# Binding a bacterial sorting domain: a minibinder, mutation by mutation

The target is a Secretion system C-terminal sorting domain-containing protein from an unclassified member of the Bacteroidota; the sequence may be one domain of it. The binder is a 92-residue minibinder.

Target sequence: MNKVLVCHNGHTICISNNALPAHLAHGDCIGSCQNINKSKQFNNKYFEKEINFNIQPNPAKNETNINFSIPDNDDVVLTVYNFMGQKVAELFNNYAISGEDYSVVFSLSNLSSGVYVVILKTSNVYEKRKLFIVK

Starting design: DDFDLENFIFSVNYEDENENLHMVEIPGEKLKKILKEEGIGSFEEAAEILMEKGVKQQKNKDEKTISLFPKKDSEEAREALKELKELIEAAQ

This is the structural model for those sequences.
Amino acid sequence: MNKVLVCHNGHTICISNNALPAHLAHGDCIGSCQNINKSKQFNNKYFEKEINFNIQPNPAKNETNINFSIPDNDDVVLTVYNFMGQKVAELFNNYAISGEDYSVVFSLSNLSSGVYVVILKTSNVYEKRKLFIVK
Amino acid sequence: DDFDLENFIFSVNYEDENENLHMVEIPGEKLKKILKEEGIGSFEEAAEILMEKGVKQQKNKDEKTISLFPKKDSEEAREALKELKELIEAAQ
Repeated sequence: MNKVLVCHNGHTICISNNALPAHLAHGDCIGSCQNINKSKQFNNKYFEKEINFNIQPNPAKNETNINFSIPDNDDVVLTVYNFMGQKVAELFNNYAISGEDYSVVFSLSNLSSGVYVVILKTSNVYEKRKLFIVK
Repeated sequence: DDFDLENFIFSVNYEDENENLHMVEIPGEKLKKILKEEGIGSFEEAAEILMEKGVKQQKNKDEKTISLFPKKDSEEAREALKELKELIEAAQ
């Protein structure tokens, strides 16, 4: 019977594949705790914090919602570029409060079908998403 | 350590004086080869060099993208990213 390592509350345990779904549902991660901790340390050192930032619908036809929240109070600029790098919209440029959910409606009526780049910037955050406009 | 970074798309990003976005994307496995040819043996070593120049990194697991961007108002970081973009484009 094949077994898998799982990190559970700081302890590496070896479980059957049959037990894996229950452990994942409780928030356990696949792999030893040592490897999970090394990965977290690497990410914390070299990468900025990930934020909630999504675009729905995507692909989009007539409009889409761009949703975000940030971890610290900061100025936020939300910009859209076409695939050639030209700025086609500035959707938000204001101070934002941490923990609040922001939603911006983006009308696509004046844009052609294609791939666009949506960028959310703060002092420490740079989140980039592709937006697919399909007319 | 190069934890699964080969599976991400690396995006090099900076804006010019006219606010035009300059961007190139490269698979991490290809970037690793380019870095090795430049004498940089790991993503960790590259990250240290870029951090010293003011380049920041943003990981987006949902889109499997790592964006490299300059810290605010850093011409040194912008130039480092421009040089990296040129190196990537020459290799593609």

Everything here about structure or binding was computed, not measured: the rankings come from modelled interfaces, and whether any of these designs binds in reality is unknown.

The target site has two characters. One part is greasy and aromatic, with Phe42 and Tyr46 on a helix and Phe47 in the loop that follows. The other is a strand surface where Tyr81, Val117, Ile119 and Tyr126 sit among positive charges: Lys121, Lys128, Arg129 and Lys130. Glu48 and Glu50 add negative charge in the loop after the helix.

The starting design met the aromatic part with Leu5, a helix carrying Glu44, Ala47, Glu48 and Met51, and the strand residues Gln57, Lys59 and Ile66. Across the target's strands it placed Leu21 and Met23 alongside the acidic residues Glu15, Glu19 and Glu25. Each design below was compared with the best one so far, called the template.

## Ile66→Gln

The first mutation, Ile66→Gln, changed a strand residue of the binder that packed on target Phe47. The design ranked far lower, and the starting design remained the template. The model no longer gave a confident pose, so no new contact can be read from it. Glutamine is polar where isoleucine is greasy, which probably suits an aromatic neighbour such as Phe47 less well.

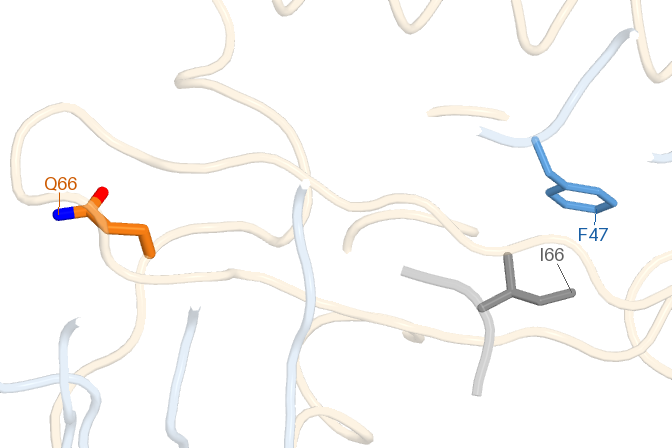
Ile66→Gln in close-up, laid onto the earlier design's pose, with target Phe47; the old side chain is gray, the new one orange and the target blue. Here and below, any dashes link polar atoms that lie close in one sampled model; the description keeps to bonds found in a majority of the models.

## Glu48→Thr

Next came Glu48→Thr, on the binder's second helix. Predicted binding was essentially unchanged, and the template stayed as it was. Glu48 had formed a salt bridge with target Lys45 and both hydrogen-bonded to and packed against Tyr46. Thr48 kept no steady contact with the target. The pose shifted, however, and the binder's Asp62 gained a salt bridge with target Arg129, which may have offset the loss.

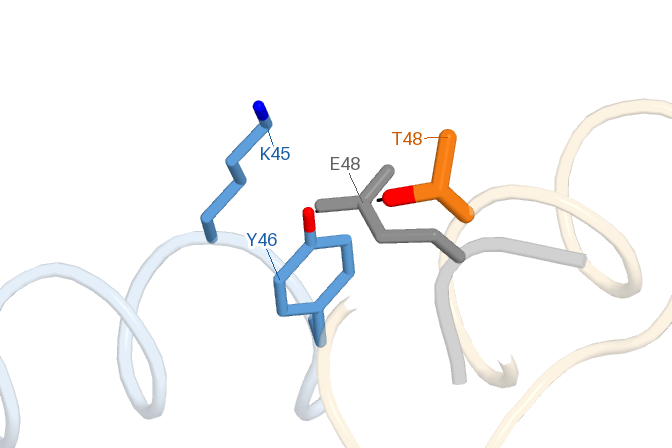
Glu48→Thr in close-up, with target Lys45 and Tyr46.

## Gln57→Leu

Gln57→Leu altered a binder strand residue lying against target Phe47. This design was superior by the score and became the new template. Both side chains packed on Phe47, and the backbone-to-backbone hydrogen bond with target Glu48 was kept. Leucine's greasier side chain is probably a better match for the aromatic ring. The binder's neighbouring Lys56 also gained a salt bridge with Glu48.

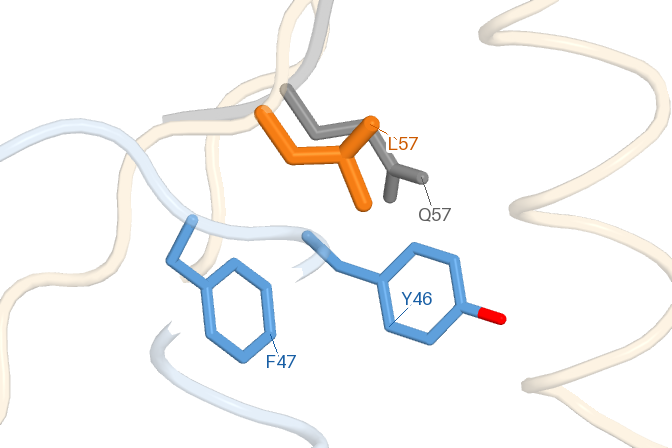
Gln57→Leu in close-up, with target Tyr46 and Phe47.

## Met51→Ser and Lys61→Asp

Two mutations were then made together: Met51→Ser on the second helix and Lys61→Asp in a loop. The design ranked about level with the template, which was kept. Met51 had packed on target Tyr46, while the much smaller Ser51 hardly reached it. Lys61 had made only slight contact with target Glu50, and Asp61 put a like charge near it. Leu5 also lost its packing on Phe47. These changes look unfavorable, so the contacts do not explain why the score held.

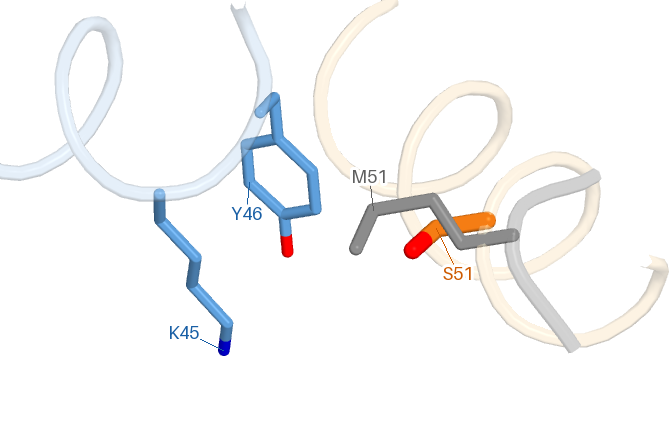
Met51→Ser in close-up, with target Lys45 and Tyr46.

## Glu15→Arg

Glu15→Arg reversed the charge of a residue on the binder's first strand. Predicted binding was greatly reduced, and the template was unchanged. Glu15 had hydrogen-bonded to target Tyr81 and formed a salt bridge with Lys121. With arginine, the model offered no pose it was confident in. The likely problem is charge: arginine cannot pair with Lys121 and would be expected to repel it.

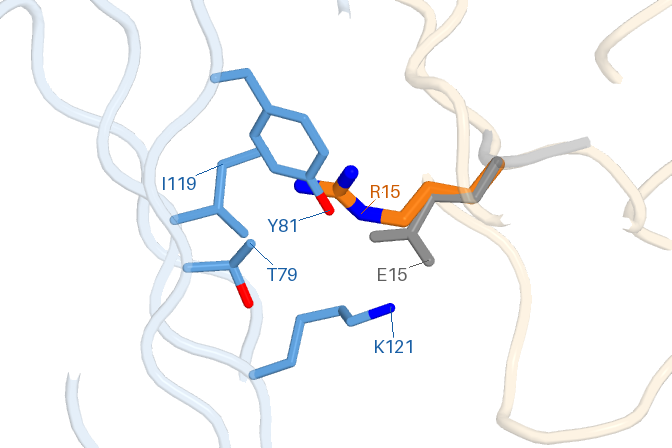
Glu15→Arg in close-up, laid onto the earlier design's pose, with target Thr79, Tyr81, Ile119 and Lys121.

## Leu21→Ile

Leu21→Ile swapped one greasy side chain for another on the binder's second strand. The score barely moved, and the template was retained. Both residues packed on target Tyr81, Gly85 and Ile119, and both kept the backbone-to-backbone hydrogen bond with Gly85. Met23 also gained packing on Val117. Leucine and isoleucine are alike in size and greasiness, which fits the level result.

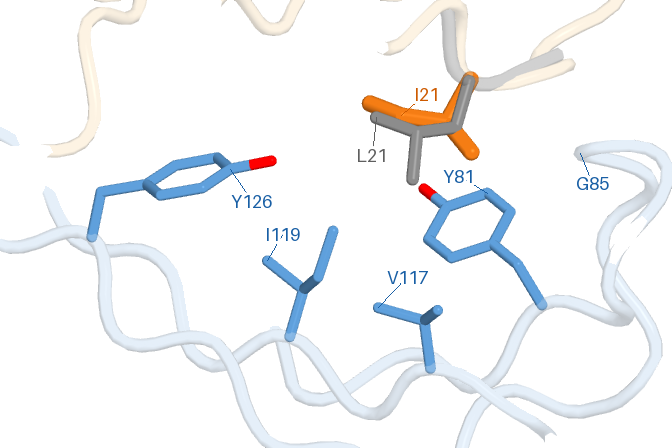
Leu21→Ile in close-up, with target Tyr81, Gly85, Val117, Ile119 and Tyr126.

## Gln58→Leu

Gln58→Leu placed a greasy side chain next door to Leu57. The mutation was predicted to diminish binding severely, and the template stood. Gln58's side chain had hydrogen-bonded to the backbone of target Glu48, Lys49 and Tyr126, and to the side chain of Glu127. Leu58 only packed, on Glu48 and Glu127. Leucine's side chain cannot form hydrogen bonds, which probably accounts for much of the drop. Lys56's hydrogen bond to Asn124 and Glu63's salt bridge with Arg129 were lost as well.

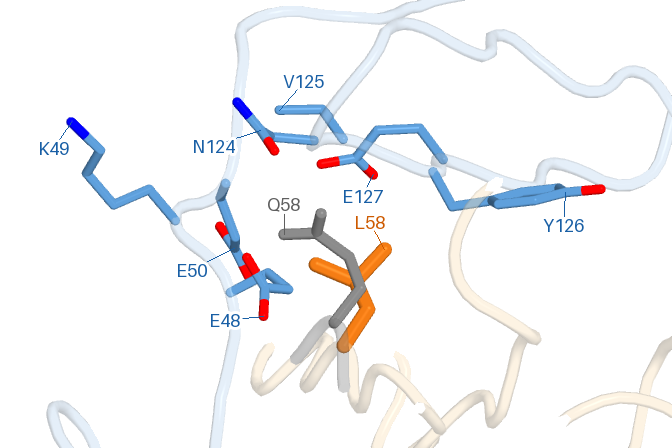
Gln58→Leu in close-up, with target Glu48, Lys49, Glu50, Asn124, Val125, Tyr126 and Glu127.

## Met23→Lys

Met23→Lys introduced a positive charge on the binder's second strand. The design ranked far below the template, which carried on. Met23 had packed on target Lys128, but Lys23 made only faint contact with Lys128 and Val117. Two positive charges close together would be expected to repel, whereas the uncharged methionine could lie against the lysine.

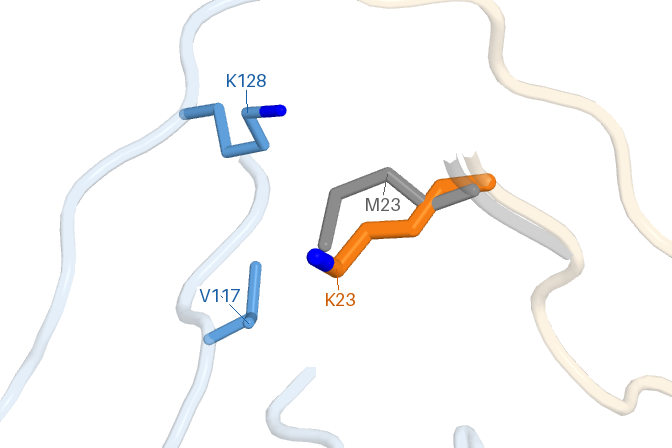
Met23→Lys in close-up, with target Val117 and Lys128.

## Asp2→Thr and Asn20→Ser

Asp2→Thr, near the binder's start, was paired with Asn20→Ser on the second strand. Predicted binding was unchanged to any meaningful degree, and the template was kept. Asp2 had only brushed target Asn43, and Thr2 made no steady contact. Asn20 had lightly touched Gly85 and Gln86, and Ser20 touched only Gly85. Phe3 lost its packing on Ser39. Since both positions contributed little to begin with, a small effect is unsurprising.

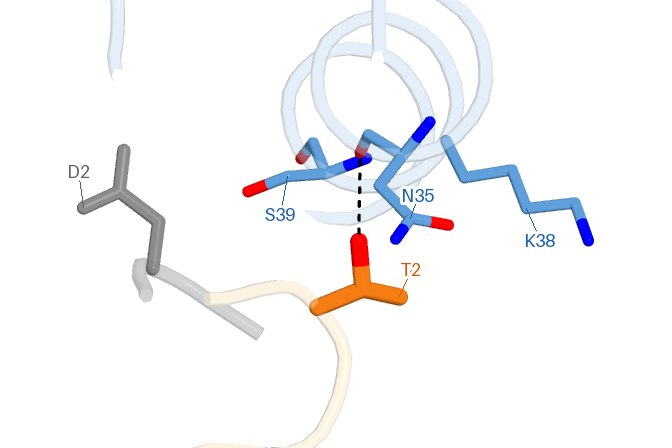
Asp2→Thr in close-up, the old binder laid onto the new pose, with target Asn35, Lys38 and Ser39.

## Asn60→Gln

Asn60→Gln lengthened a polar side chain on the binder's third strand. The longer version was inferior by the score, so the template did not change. Asn60 had made slight contacts with target Glu50, Glu127 and Arg129, while Gln60's side chain gained hydrogen bonds to the backbone of Tyr126 and Lys128. Elsewhere, Leu5 lost its packing on Phe42 and Phe47, and Phe3 moved from Ser39 to Phe47. Phe43 gained packing on Phe42, and Glu15 on Tyr81. With contacts both won and lost, the cause of the lower rank is unclear.

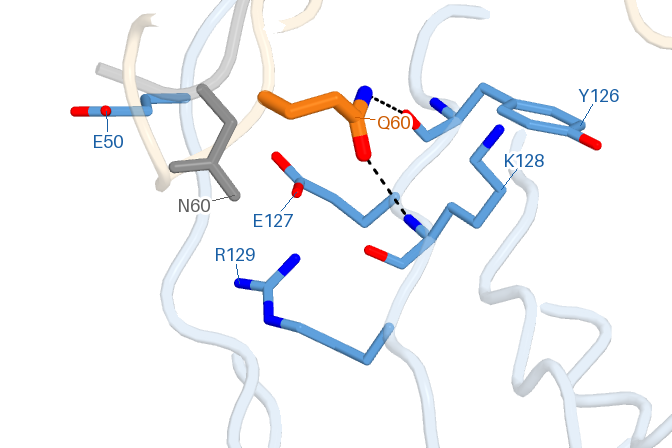
Asn60→Gln in close-up, with target Glu50, Tyr126, Glu127, Lys128 and Arg129.

## Ser11→Gln and Leu57→Lys

Ser11→Gln on the first strand was combined with Leu57→Lys on the third. Predicted binding fell sharply, and the template remained in place. Gln11 preserved Ser11's hydrogen bond to target Lys128. Lys57, by contrast, lost both the packing on Phe47 and the backbone hydrogen bond with Glu48. The pose shifted, and Leu5 lost its packing on Phe42 and Phe47. The loss of a greasy partner for Phe47 is the likelier culprit, though the pair was not tested separately.

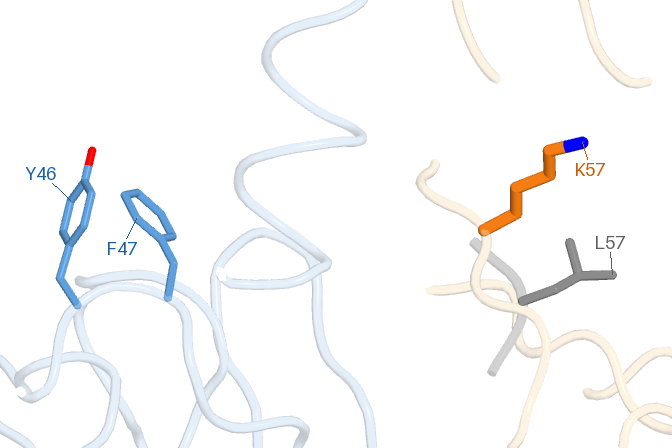
Leu57→Lys in close-up, with target Tyr46 and Phe47.

## Glu52→Ser and Lys61→Ser

Glu52→Ser on the second helix came together with Lys61→Ser in the loop. This design ranked higher and became the new template. Residue 52 had no steady target contact before or after. Ser61 formed hydrogen bonds to target Glu50 through both its backbone and its side chain, where Lys61 had made only slight contact. That may have helped, but the two mutations were not separated. Phe3 and Phe43 now packed on Phe47, and Phe43 also on Phe42, while Leu5 lost both of those aromatic contacts.

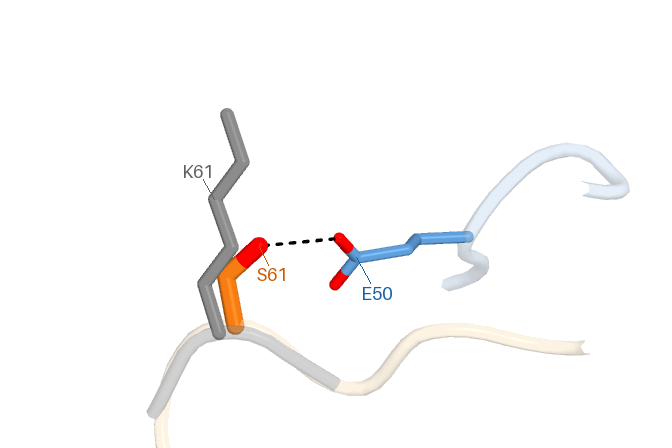
Lys61→Ser in close-up, with target Glu50.

## Glu15→Leu

Glu15→Leu replaced the acid on the first strand with a greasy residue. Predicted binding was reduced, and the template held its place. Leu15 packed on target Tyr81 and Tyr126, but the hydrogen bond to Tyr81 and the salt bridge with Lys121 were gone. Glu19 also lost its salt bridge with Lys87. The new packing apparently did not repay the lost charge pairing.

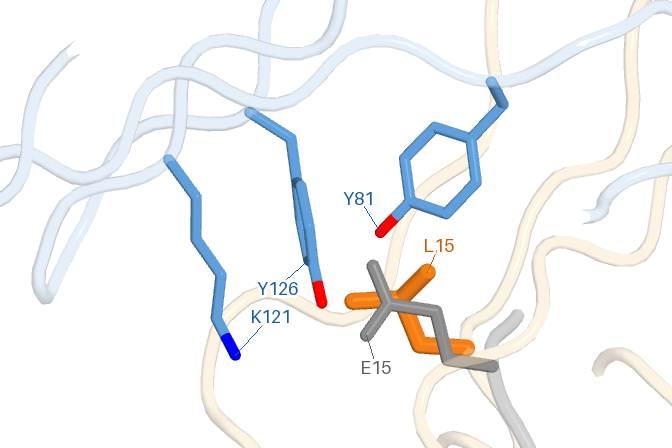
Glu15→Leu in close-up, with target Tyr81, Lys121 and Tyr126.

## Lys59→Phe and Ser61→Asp

Lys59→Phe on the third strand was joined by Ser61→Asp in the loop. The pair was predicted to diminish binding, and the template was unaltered. Phe59 still packed on target Phe47 but gave up Lys59's hydrogen bond to Asn43. Asp61 lost both hydrogen bonds to Glu50, perhaps because the two acids repel. Gln58 and Lys56 each lost a hydrogen bond to the target's backbone too. The design cannot show which mutation did more harm.

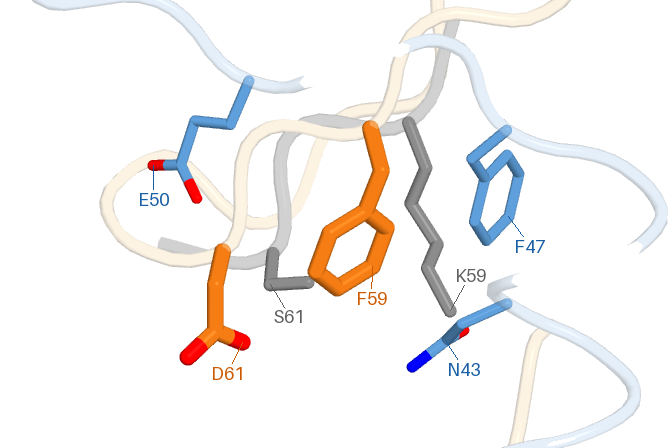
Lys59→Phe and Ser61→Asp in close-up, with target Asn43, Phe47 and Glu50.

## Glu48→Gln and Glu63→Tyr

Glu48→Gln on the second helix was tried with Glu63→Tyr in a loop. The result was roughly a tie, and the template was kept. Gln48 retained the hydrogen bond and packing with target Tyr46 but, being uncharged, lost the salt bridge with Lys45. Tyr63 packed on Arg129, which Glu63 had only grazed. A loss in one place and a gain in the other may have balanced.

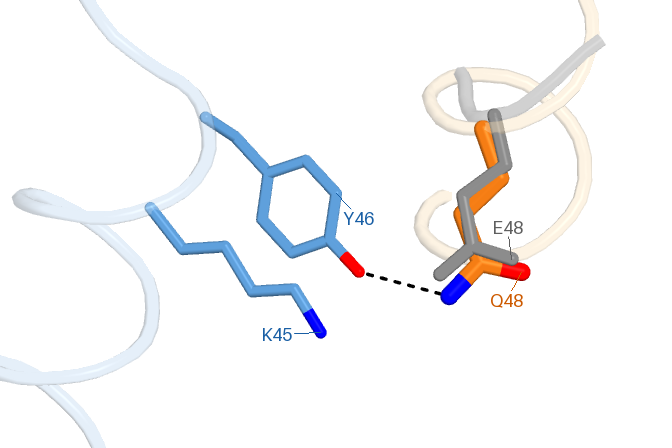
Glu48→Gln in close-up, with target Lys45 and Tyr46.

## Leu21→Asp

Leu21→Asp put a negative charge at the position where isoleucine had been tried earlier. The design ranked far lower, and the template stayed put. Asp21 packed on and hydrogen-bonded to target Tyr81, but contact with Gly85 and Ile119 disappeared, including the backbone hydrogen bond with Gly85. A charged side chain is a poor match for greasy Ile119, which likely contributed.

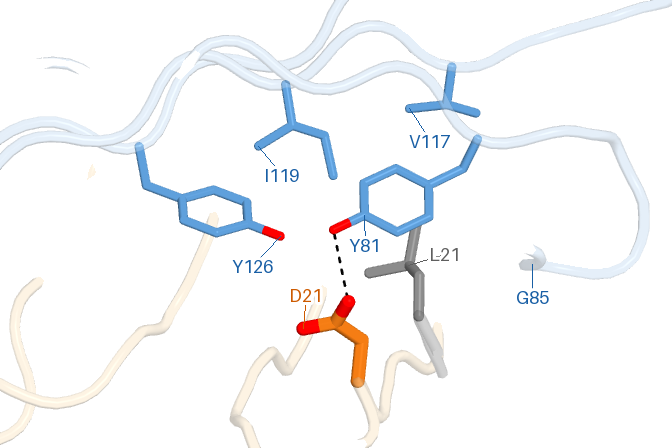
Leu21→Asp in close-up, with target Tyr81, Gly85, Val117, Ile119 and Tyr126.

## Lys56→Asn

Lys56→Asn shortened a side chain on the third strand. Its predicted binding was much weaker, and the template was retained. Lys56 had packed on target Glu48 and hydrogen-bonded to Asn124 and to the backbone of Ser123. Asn56 kept only the packing. Gln58 lost hydrogen bonds to the backbone of Glu48 and Tyr126, and Ser61 lost its backbone one to Glu50. The drop may reflect this wider loss of hydrogen bonds.

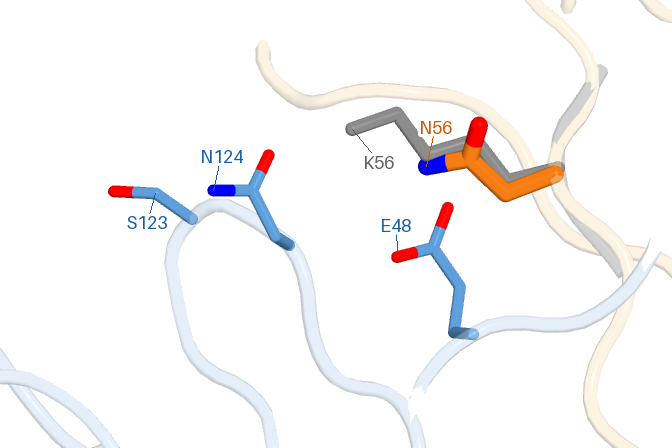
Lys56→Asn in close-up, with target Glu48, Ser123 and Asn124.

## Glu15→Ile

Glu15→Ile tested another greasy residue in place of the first-strand acid. It was inferior by the score, leaving the template as before. Ile15 only skimmed target Tyr81 and, like Leu15, could not pair with Lys121. Lys56's hydrogen bonds to Ser123 and Asn124 were lost as well. The missing charge pairing is again the simplest explanation.

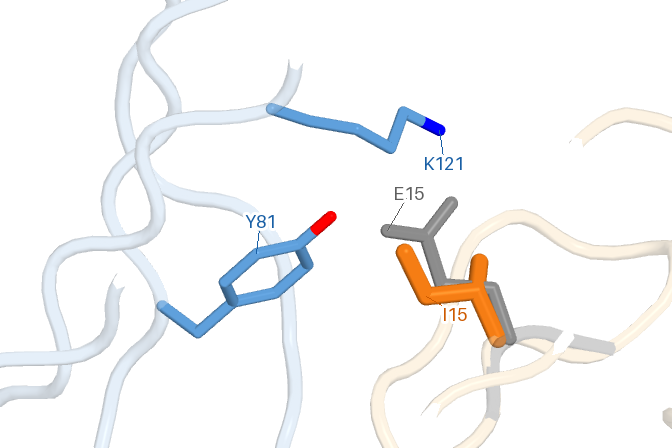
Glu15→Ile in close-up, with target Tyr81 and Lys121.

## Lys56→Gly

Lys56→Gly removed the side chain at position 56 altogether. Predicted binding was improved, and this design became the template. Gly56 lost the hydrogen bonds to target Ser123 and Asn124 and only lightly touched Glu48. Leu5 regained its packing on Phe42 and Phe47, while Phe3 and Phe43 gave up theirs on those rings. Asn56 had lost the same hydrogen bonds and ranked far lower, so the direct contacts at this position do not explain the gain.

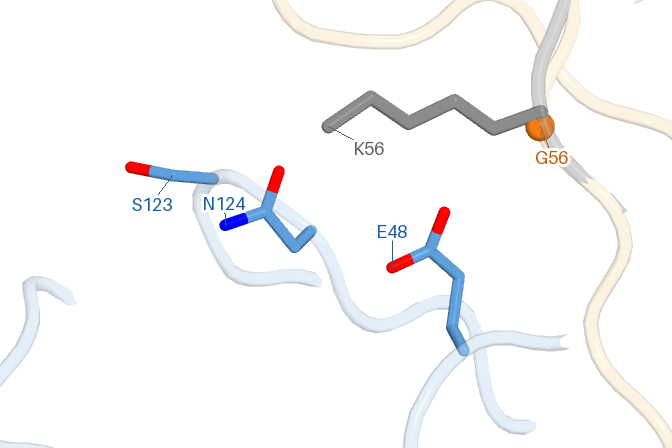
Lys56→Gly in close-up, with target Glu48, Ser123 and Asn124.

## The best design

The last template was the best design overall. It carried Glu52→Ser, Lys56→Gly, Gln57→Leu and Lys61→Ser, and ranked far above the starting design, with a predicted interface the model was confident in.

Final design: DDFDLENFIFSVNYEDENENLHMVEIPGEKLKKILKEEGIGSFEEAAEILMSKGVGLQKNSDEKTISLFPKKDSEEAREALKELKELIEAAQ

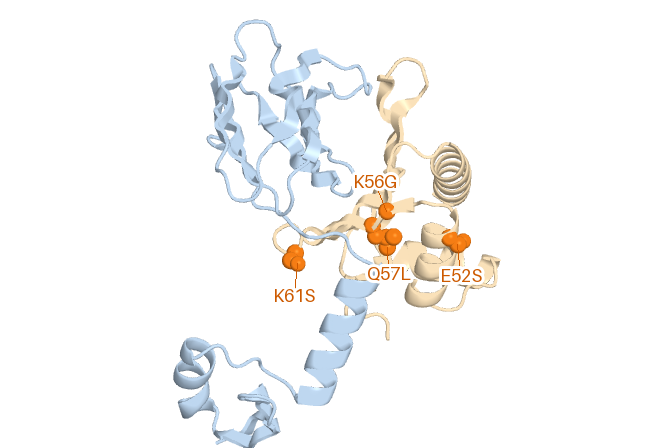
The whole final complex, with the target in pale blue, the binder in pale orange, and the side chains that differ from the start as orange spheres.

## What this target wants from a binder

The predictions favor a binder that treats the two parts of the site differently. Against target Phe47, they favor greasy side chains at binder positions 57 and 66. Leucine outranked glutamine at 57, and glutamine in place of Ile66 was strongly disfavored. Lysine at 57 also fared badly, though alongside a second mutation. Position 21, facing Tyr81, Gly85 and Ile119, accepted leucine or isoleucine but not aspartate.

Near the target's lysines, charge matters. Position 15 favored glutamate, which can pair with Lys121: leucine and isoleucine ranked lower, and arginine far lower. At position 23, beside Lys128, methionine was much preferred to lysine. Adding positive charge here is best avoided.

Position 58 calls for a side chain that can hydrogen-bond, as glutamine does with the target's backbone and Glu127; leucine there was costly. At position 61, near Glu50, serine appeared in a better design and aspartate in a worse one, but each came with another mutation, so that preference is tentative.

Some positions were forgiving. Changes at 48 left the ranking about level, once alone and once in a pair, despite the loss of the salt bridge with Lys45. Position 56 is a caution: glycine helped and asparagine hurt, for reasons the contacts do not reveal. Counting interactions at a single residue is not enough to predict how a design will rank.